# Design review: a nanobody against human HMCES

The target was human HMCES, a protein that shields abasic sites in single-stranded DNA.

Target sequence: CGRTSCHLPRDVLTRACAYQDRRGQQRLPEWRDPDKYCPSYNKSPQSNSPVLLSRLHFEKDADSSERIIAPMRWGLVPSWFKESDPSKLQFNTTNCRSDTVMEKRSFKVPLGKGRRCVVLADGFYEWQRCQGTNQRQPYFIYFPQIKTEKSGSIGAADSPENWEKVWDNWRLLTMAGIFDCWEPPEGGDVLYSYTIITVDSCKGLSDIHHRMPAILDGEEAVSKWLDFGEVSTQEALKLIHPTENITFHAVSSVVNNSRNNTPECLAPV

The site considered here spanned three stretches of the target: Leu56 to Ser64, a largely helical region from Met102 to Gly114, and a loop running from Phe228 into a helix at Thr233 and Gln234.

The binder was a 122-residue nanobody, numbered sequentially along its chain rather than by an antibody scheme.

Starting sequence: EVQLVESGGRLVRTGGSLRLSCAASGLTFSSYAMGWFRQAPGKEREVVAAISRSGGSTWHADFVKGRFTISRDNAKNTVYLQMNSLKPEDTAVYYCAADWGYHLTEDAYDYWGQGTQVTVSS

Co-folded model of the target and the binder:
Amino acid sequence: CGRTSCHLPRDVLTRACAYQDRRGQQRLPEWRDPDKYCPSYNKSPQSNSPVLLSRLHFEKDADSSERIIAPMRWGLVPSWFKESDPSKLQFNTTNCRSDTVMEKRSFKVPLGKGRRCVVLADGFYEWQRCQGTNQRQPYFIYFPQIKTEKSGSIGAADSPENWEKVWDNWRLLTMAGIFDCWEPPEGGDVLYSYTIITVDSCKGLSDIHHRMPAILDGEEAVSKWLDFGEVSTQEALKLIHPTENITFHAVSSVVNNSRNNTPECLAPV
Amino acid sequence: EVQLVESGGRLVRTGGSLRLSCAASGLTFSSYAMGWFRQAPGKEREVVAAISRSGGSTWHADFVKGRFTISRDNAKNTVYLQMNSLKPEDTAVYYCAADWGYHLTEDAYDYWGQGTQVTVSS
Repeated sequence: CGRTSCHLPRDVLTRACAYQDRRGQQRLPEWRDPDKYCPSYNKSPQSNSPVLLSRLHFEKDADSSERIIAPMRWGLVPSWFKESDPSKLQFNTTNCRSDTVMEKRSFKVPLGKGRRCVVLADGFYEWQRCQGTNQRQPYFIYFPQIKTEKSGSIGAADSPENWEKVWDNWRLLTMAGIFDCWEPPEGGDVLYSYTIITVDSCKGLSDIHHRMPAILDGEEAVSKWLDFGEVSTQEALKLIHPTENITFHAVSSVVNNSRNNTPECLAPV
Repeated sequence: EVQLVESGGRLVRTGGSLRLSCAASGLTFSSYAMGWFRQAPGKEREVVAAISRSGGSTWHADFVKGRFTISRDNAKNTVYLQMNSLKPEDTAVYYCAADWGYHLTEDAYDYWGQGTQVTVSS
């Protein structure tokens, strides 16, 4: 997983993240660094995307079931990194394989500290390798969406009214992530950065690609992944598995260029 | 200042029982998850049991499962380890540890006690 869409305006995104805390109270997550949120149909590694994490990471006495939403850098920068420029990291931290997460220091250490997050997206892109050619067919992959009589289609989201019909009630894809906090050696703000955990693809996606992000399907899974005050690493890792509750459609090659940020990136072809 | 003080370690016979206590001060105890660790001579420190902030989740290592039970009393700022059916292999210094997250690895815990010696004779 190396490309996502996360294009909703902040207020729409925040409403899509409504949740219940441990006592059953309906809440919205509280933003940190909202000005760093950069919505786009075409997010790539090293860009910022919003993640959910427990309020307990910021406040010692907080209810660990309460959620913060914050933009973080895609591509985990380990806390022990010594260079001044994160782009000099000599290994790829865009994704973390679930079968080796406890063997890789860059992921094992923050995971053991409870640094679990939920990576938010409209959905993600994968490129199907066509046999016998170098050409690849991109697909947009997302949760099945509840249809109503007034629901719009993705391809018709070109006006404010049509956009609202599609996106105002969109179920965001929720992927399991690990984050870390890096203090630049020259000073400045702490860098928060994340990796997306990957698993073997479910049967439904295996013809497109052999790996998929670890998807947290439903509020119970999301709550347990986030709540490092009540859920141990061992229990949290049981949530990491493929899911068949996913759908997709082919999209045009417009998405191939990561500078293209238009609805055409995710429109069905 | 945060202090964790273990007590209750002593010499017991194989098959015996013992309860360890860890009294906490200088922190809001109900905001912390707690763990028990042990270190036998010449061995690395290992996690024995852990309990979440609320006490609603507990974990026990396989080598003590069914014999040891972690519990907590938030009104007394104390975490306990009830140790039954003790074996000579259980001989170690036992440490309590605290962190605001519920963890199973020693690297994640911020605060540690000085330890209490448990010796199980054959």

All structures and outcomes here were computed, and no affinity was measured. The starting design had no reliable modelled position on the target.

## CDR3 and the target surface around Gly112 and Phe228

The variant with D99S, W100F and E106P was predicted to bind less tightly than the running best, then the starting design. These CDR3 swaps removed two acidic side chains, shrank an aromatic one and introduced a proline. Neither design docked convincingly, so contacts could not explain the loss.

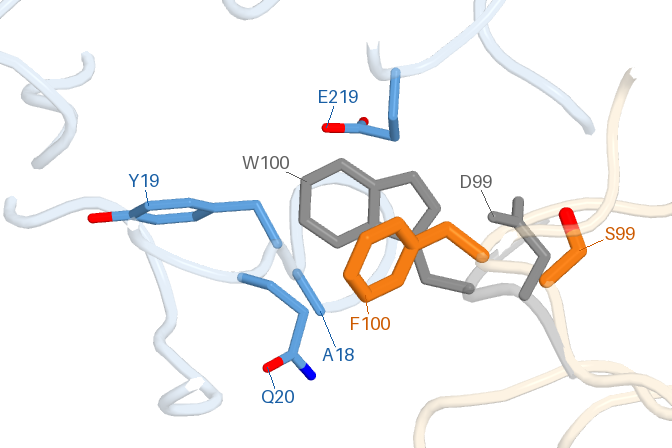
W100F and D99S near target Ala18, Tyr19, Gln20 and Glu219, with the old binder laid onto the new pose, old side chains gray, new ones orange and target residues blue. These views use one predicted model apiece and draw its polar contacts as dashes; the text follows the consensus of the predictions, so the two can differ.

Once D99T and W100F were made, the binder was expected to grip about as tightly as the running best. Its placement remained uncertain, and the starting design stayed.

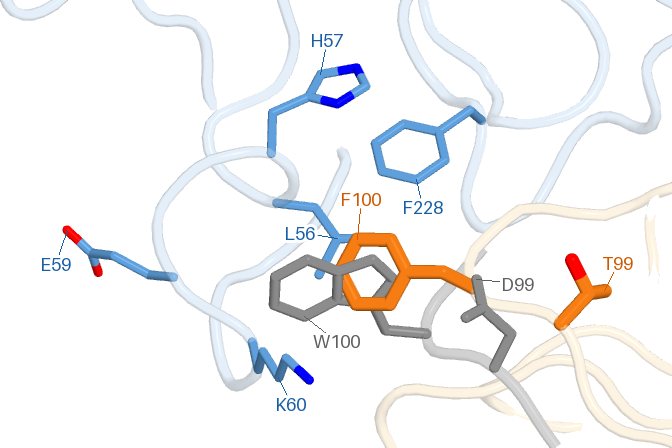
W100F and D99T with target Leu56, His57, Glu59, Lys60 and Phe228.

D99N alone probably improved binding, by a large predicted margin. The binder now had a well-defined pose, in which its Asn99 hydrogen-bonded to the backbone of target Gly112. Asparagine is close to aspartate in shape, but is neutral and can donate a hydrogen bond to a backbone carbonyl. Serine and threonine had also removed the charge and may have been too short, although their accompanying swaps clouded that comparison. D99N was carried forward.

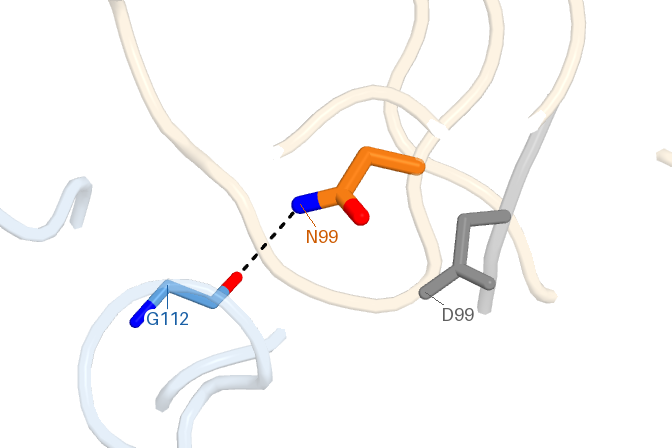
D99N beside target Gly112.

As I read the prediction, Y102T with T105H was a large loss for binding. Binder Tyr102 had made backbone-to-backbone hydrogen bonds with target Phe228 and Thr233 while lying against Glu230, Val231 and Ser232. Binder Thr105 had only grazed target Gln234. After the swaps, no reliable pose remained. Losing the broad tyrosine ring seemed the likelier cause, but neither swap was tested alone.

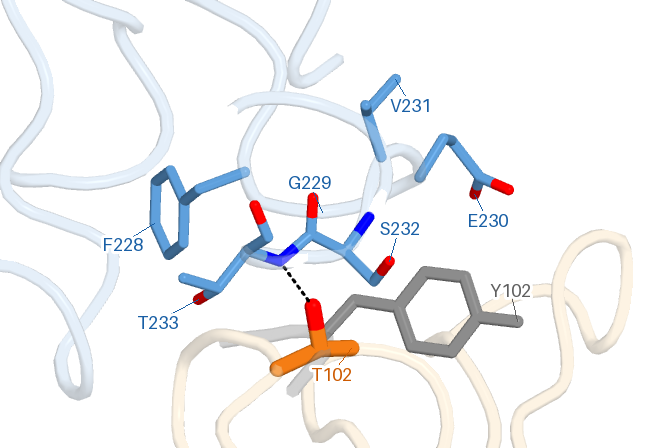
Y102T against the target stretch from Phe228 to Thr233.

## The CDR loops facing target Leu56, Asp61 and Glu230

As a result of S30N, W100Y and G101A, a great deal of predicted affinity was gained. Binder Trp100 had rested against target Leu56, Lys60 and Phe228. Tyr100 gave up the Lys60 contact, kept the others and hydrogen-bonded to the Leu56 backbone. Binder Gly101 had only brushed target Phe228, whereas Ala101 packed against both it and Lys113, its methyl group perhaps filling a gap and stiffening the loop. Position 30, in CDR1, made no lasting contact before or after. The contacts pointed to the CDR3 pair without dividing the credit, and all three swaps entered the running best.

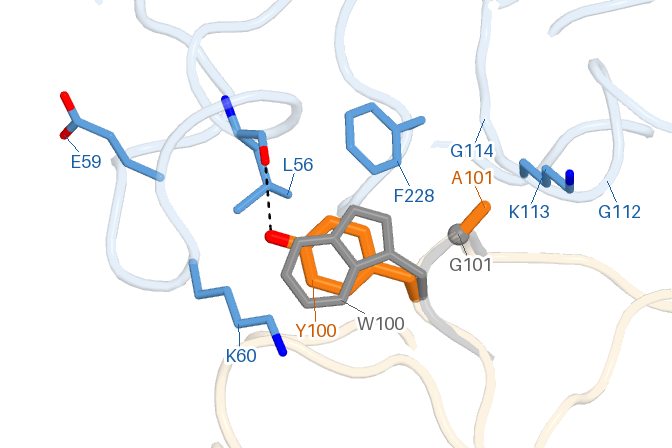
W100Y and G101A among target residues including Leu56, Lys60, Lys113 and Phe228.

Computed affinity following T28K and Y100F turned out essentially unchanged. In CDR1, Lys28 replaced a faint contact with target Lys60 by a salt bridge to Asp61. Binder Phe100 lost the hydrogen bond to target Leu56 but still packed against Leu56 and Phe228, while binder Arg53 gained a hydrogen bond to the target's Lys60 backbone. Either the tyrosine hydroxyl mattered little or the new contacts offset its loss. Neither swap was kept.

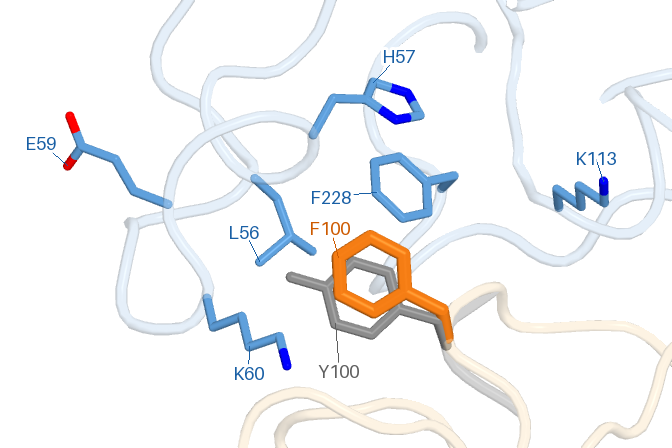
Y100F with target Leu56, His57, Glu59, Lys60, Lys113 and Phe228.

The Y32W and Y102N variant was predicted to bind far less tightly than the running best. It could no longer be placed with confidence. Binder Tyr32 had made no consistent contact, whereas Tyr102 had lain along the target's Phe228 loop. This second collapse on replacing Tyr102 suggested that its ring supported the backbone pairing, although a bulky Trp32 could also have disturbed the binder's loops.

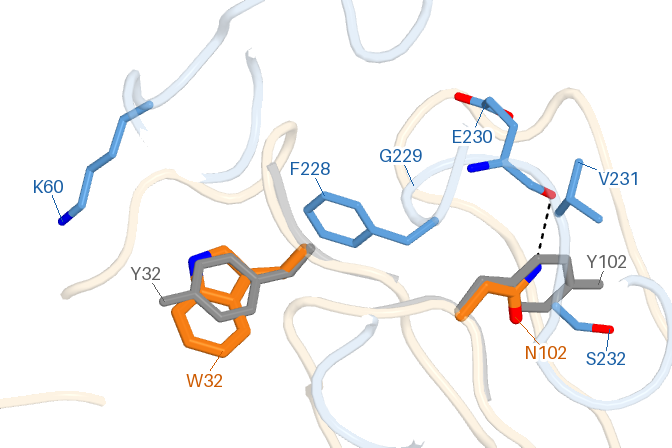
Y102N and Y32W with target Lys60 and Phe228 to Ser232.

Once S52N and Y100L were made, the modelled grip was looser than that of the running best. In CDR2, Asn52 kept serine's contacts with target Glu230 and added a hydrogen bond to its backbone. Binder Leu100, however, lost target Leu56 and only skimmed Phe228 and Gly229. Elsewhere, binder Ser54 lost its backbone hydrogen bond to target Glu230, and binder Tyr102 and Leu104 stopped packing against target Glu230 and Ser232 respectively, while binder Ser31 settled against target Lys60. A flat ring may have suited position 100 better, or the larger Asn52 may have displaced its neighbours. Both swaps were dropped.

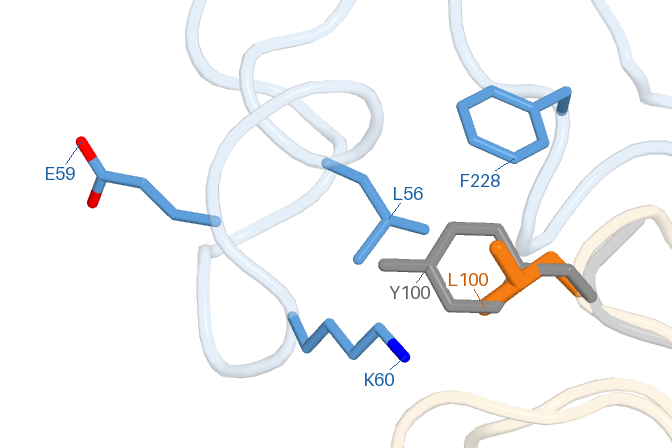
Y100L with target Leu56, Glu59, Lys60 and Phe228.

## CDR1 and the C-terminal side of CDR3

T105D with E106S probably improved binding, though the predicted gain was slight. Binder Asp105 lightly touched target Met102 as well as Gln234, and position 106 stayed off the target. Binder His103 lost a hydrogen bond to target Thr233, and binder Leu104 its packing against target Ser232. These contacts did not explain the gain. Both swaps were carried forward.

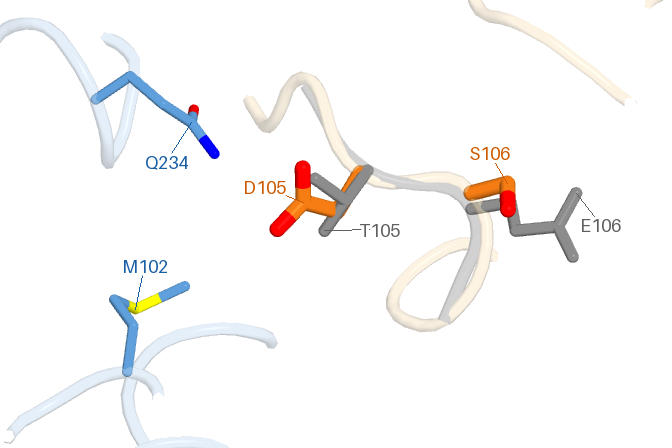
T105D and E106S near target Met102 and Gln234.

The way I saw it, the combination of N30R, F63S and D110E was a non-event for predicted binding. Where binder Asn30 had grazed target Asp61, Arg30 packed against it and formed a salt bridge. Binder positions 63, in the framework, and 110, in CDR3, stayed out of steady contact. Exposed salt bridges often barely repay the cost of shedding water, which may have applied here. The running best stood.

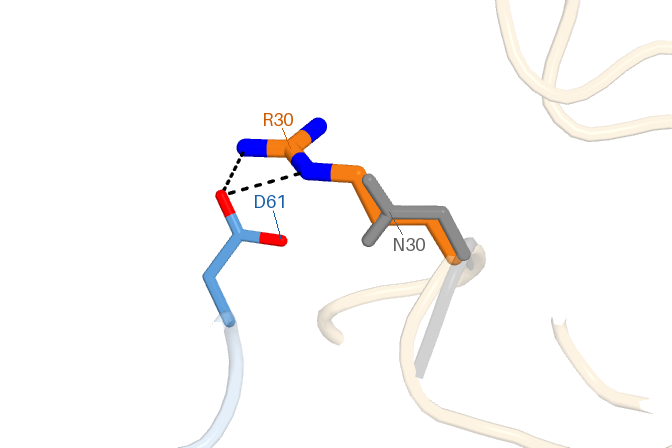
N30R beside target Asp61.

As a result of Y32F and S106E, computed affinity was neither appreciably gained nor lost. Neither position engaged the target before or after. Binder Tyr100 nevertheless exchanged its contacts with target Leu56 and Phe228 for a hydrogen bond to Lys60, suggesting that it had more than one workable arrangement. The swaps were not retained.

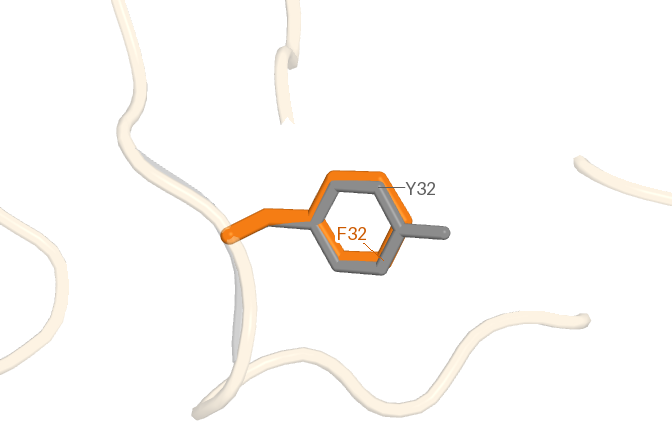
Y32F, with no target residue close enough to draw.

Predicted affinity following A33G and S106E turned out about the same. Both positions remained clear of the target, and new packing of binder Thr28 against target Lys60 brought no evident benefit. The running best was unchanged.

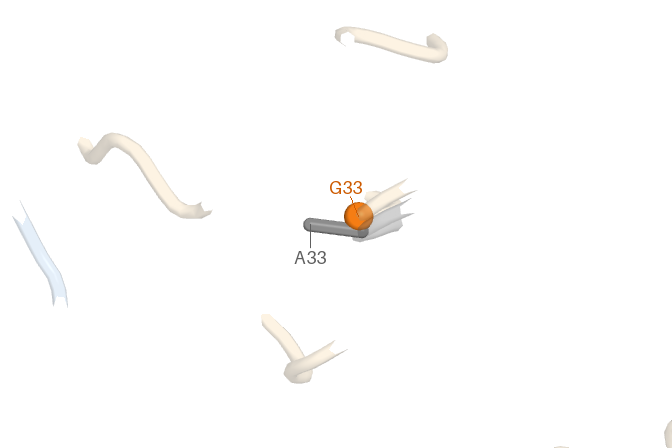
A33G, with no target residue near enough to be shown.

The L27F and N30R variant was expected to bind about as well as the running best. Binder position 27 made no stable contact with either side chain, while Arg30 again paired with target Asp61. Binder Ser31 gained packing against target Lys60, and binder His103 recovered its hydrogen bond to target Thr233. The added contacts yielded no clear advantage, and the variant was set aside.

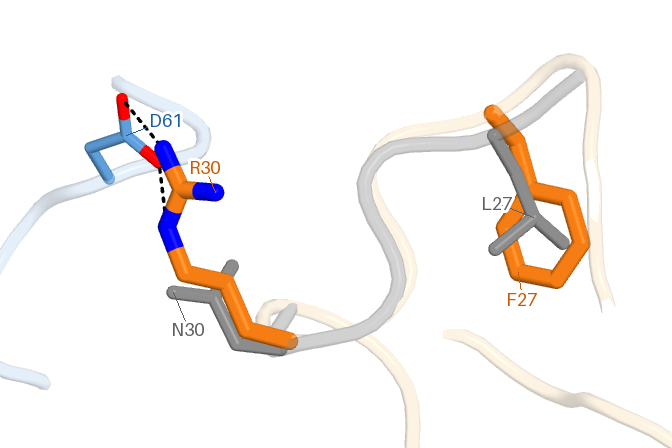
N30R and L27F with target Asp61.

Once N30R and D105E were made, the modelled grip stayed about as tight as that of the running best. Glancing contacts gave way to salt bridges, from binder Arg30 to target Asp61 and from the longer binder Glu105 to target Lys108. Binder His103 also regained its bond to target Thr233. Extra charge pairs again appeared to add little, and neither swap was kept.

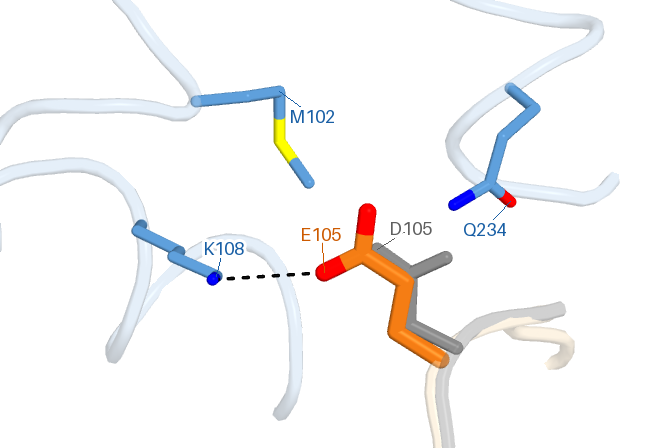
D105E with target Met102, Lys108 and Gln234.

## The whole interface

The best design overall carried S30N, D99N, W100Y, G101A, T105D and E106S. It had a confidently modelled interface and was predicted to bind far better than the start.

Final sequence: EVQLVESGGRLVRTGGSLRLSCAASGLTFNSYAMGWFRQAPGKEREVVAAISRSGGSTWHADFVKGRFTISRDNAKNTVYLQMNSLKPEDTAVYYCAANYAYHLDSDAYDYWGQGTQVTVSS

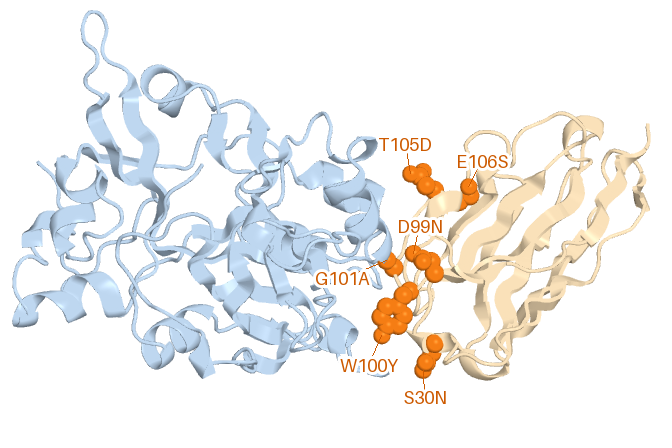
The final complex, with the target pale blue, the binder pale orange and side chains that differ from the start as orange spheres.

The predictions favored an interface centred on binder residues 99 to 102. Asparagine at 99, bonding to the backbone of target Gly112, was the only swap shown to help on its own. Combined swaps pointed to tyrosine or perhaps phenylalanine at 100, near target Leu56 and Phe228, to a small nonpolar alanine at 101, and to tyrosine at 102 along the target's Phe228 loop.

Around that core, binder Ser52 and Ser54 hydrogen-bonded to target Glu230, binder Arg53 and Ser31 bonded to the target backbone, binder His103 and Leu104 met target Thr233 and Gln234, and binder Asp107 paired with target Lys108. Of these binder positions, only 52 was varied.

The predictions disfavored aspartate at 99, variants with a small polar residue at 102, and Leu100 combined with Asn52. Variants adding salt bridges from positions 28, 30 or 105 were tolerated but offered no clear predicted gain.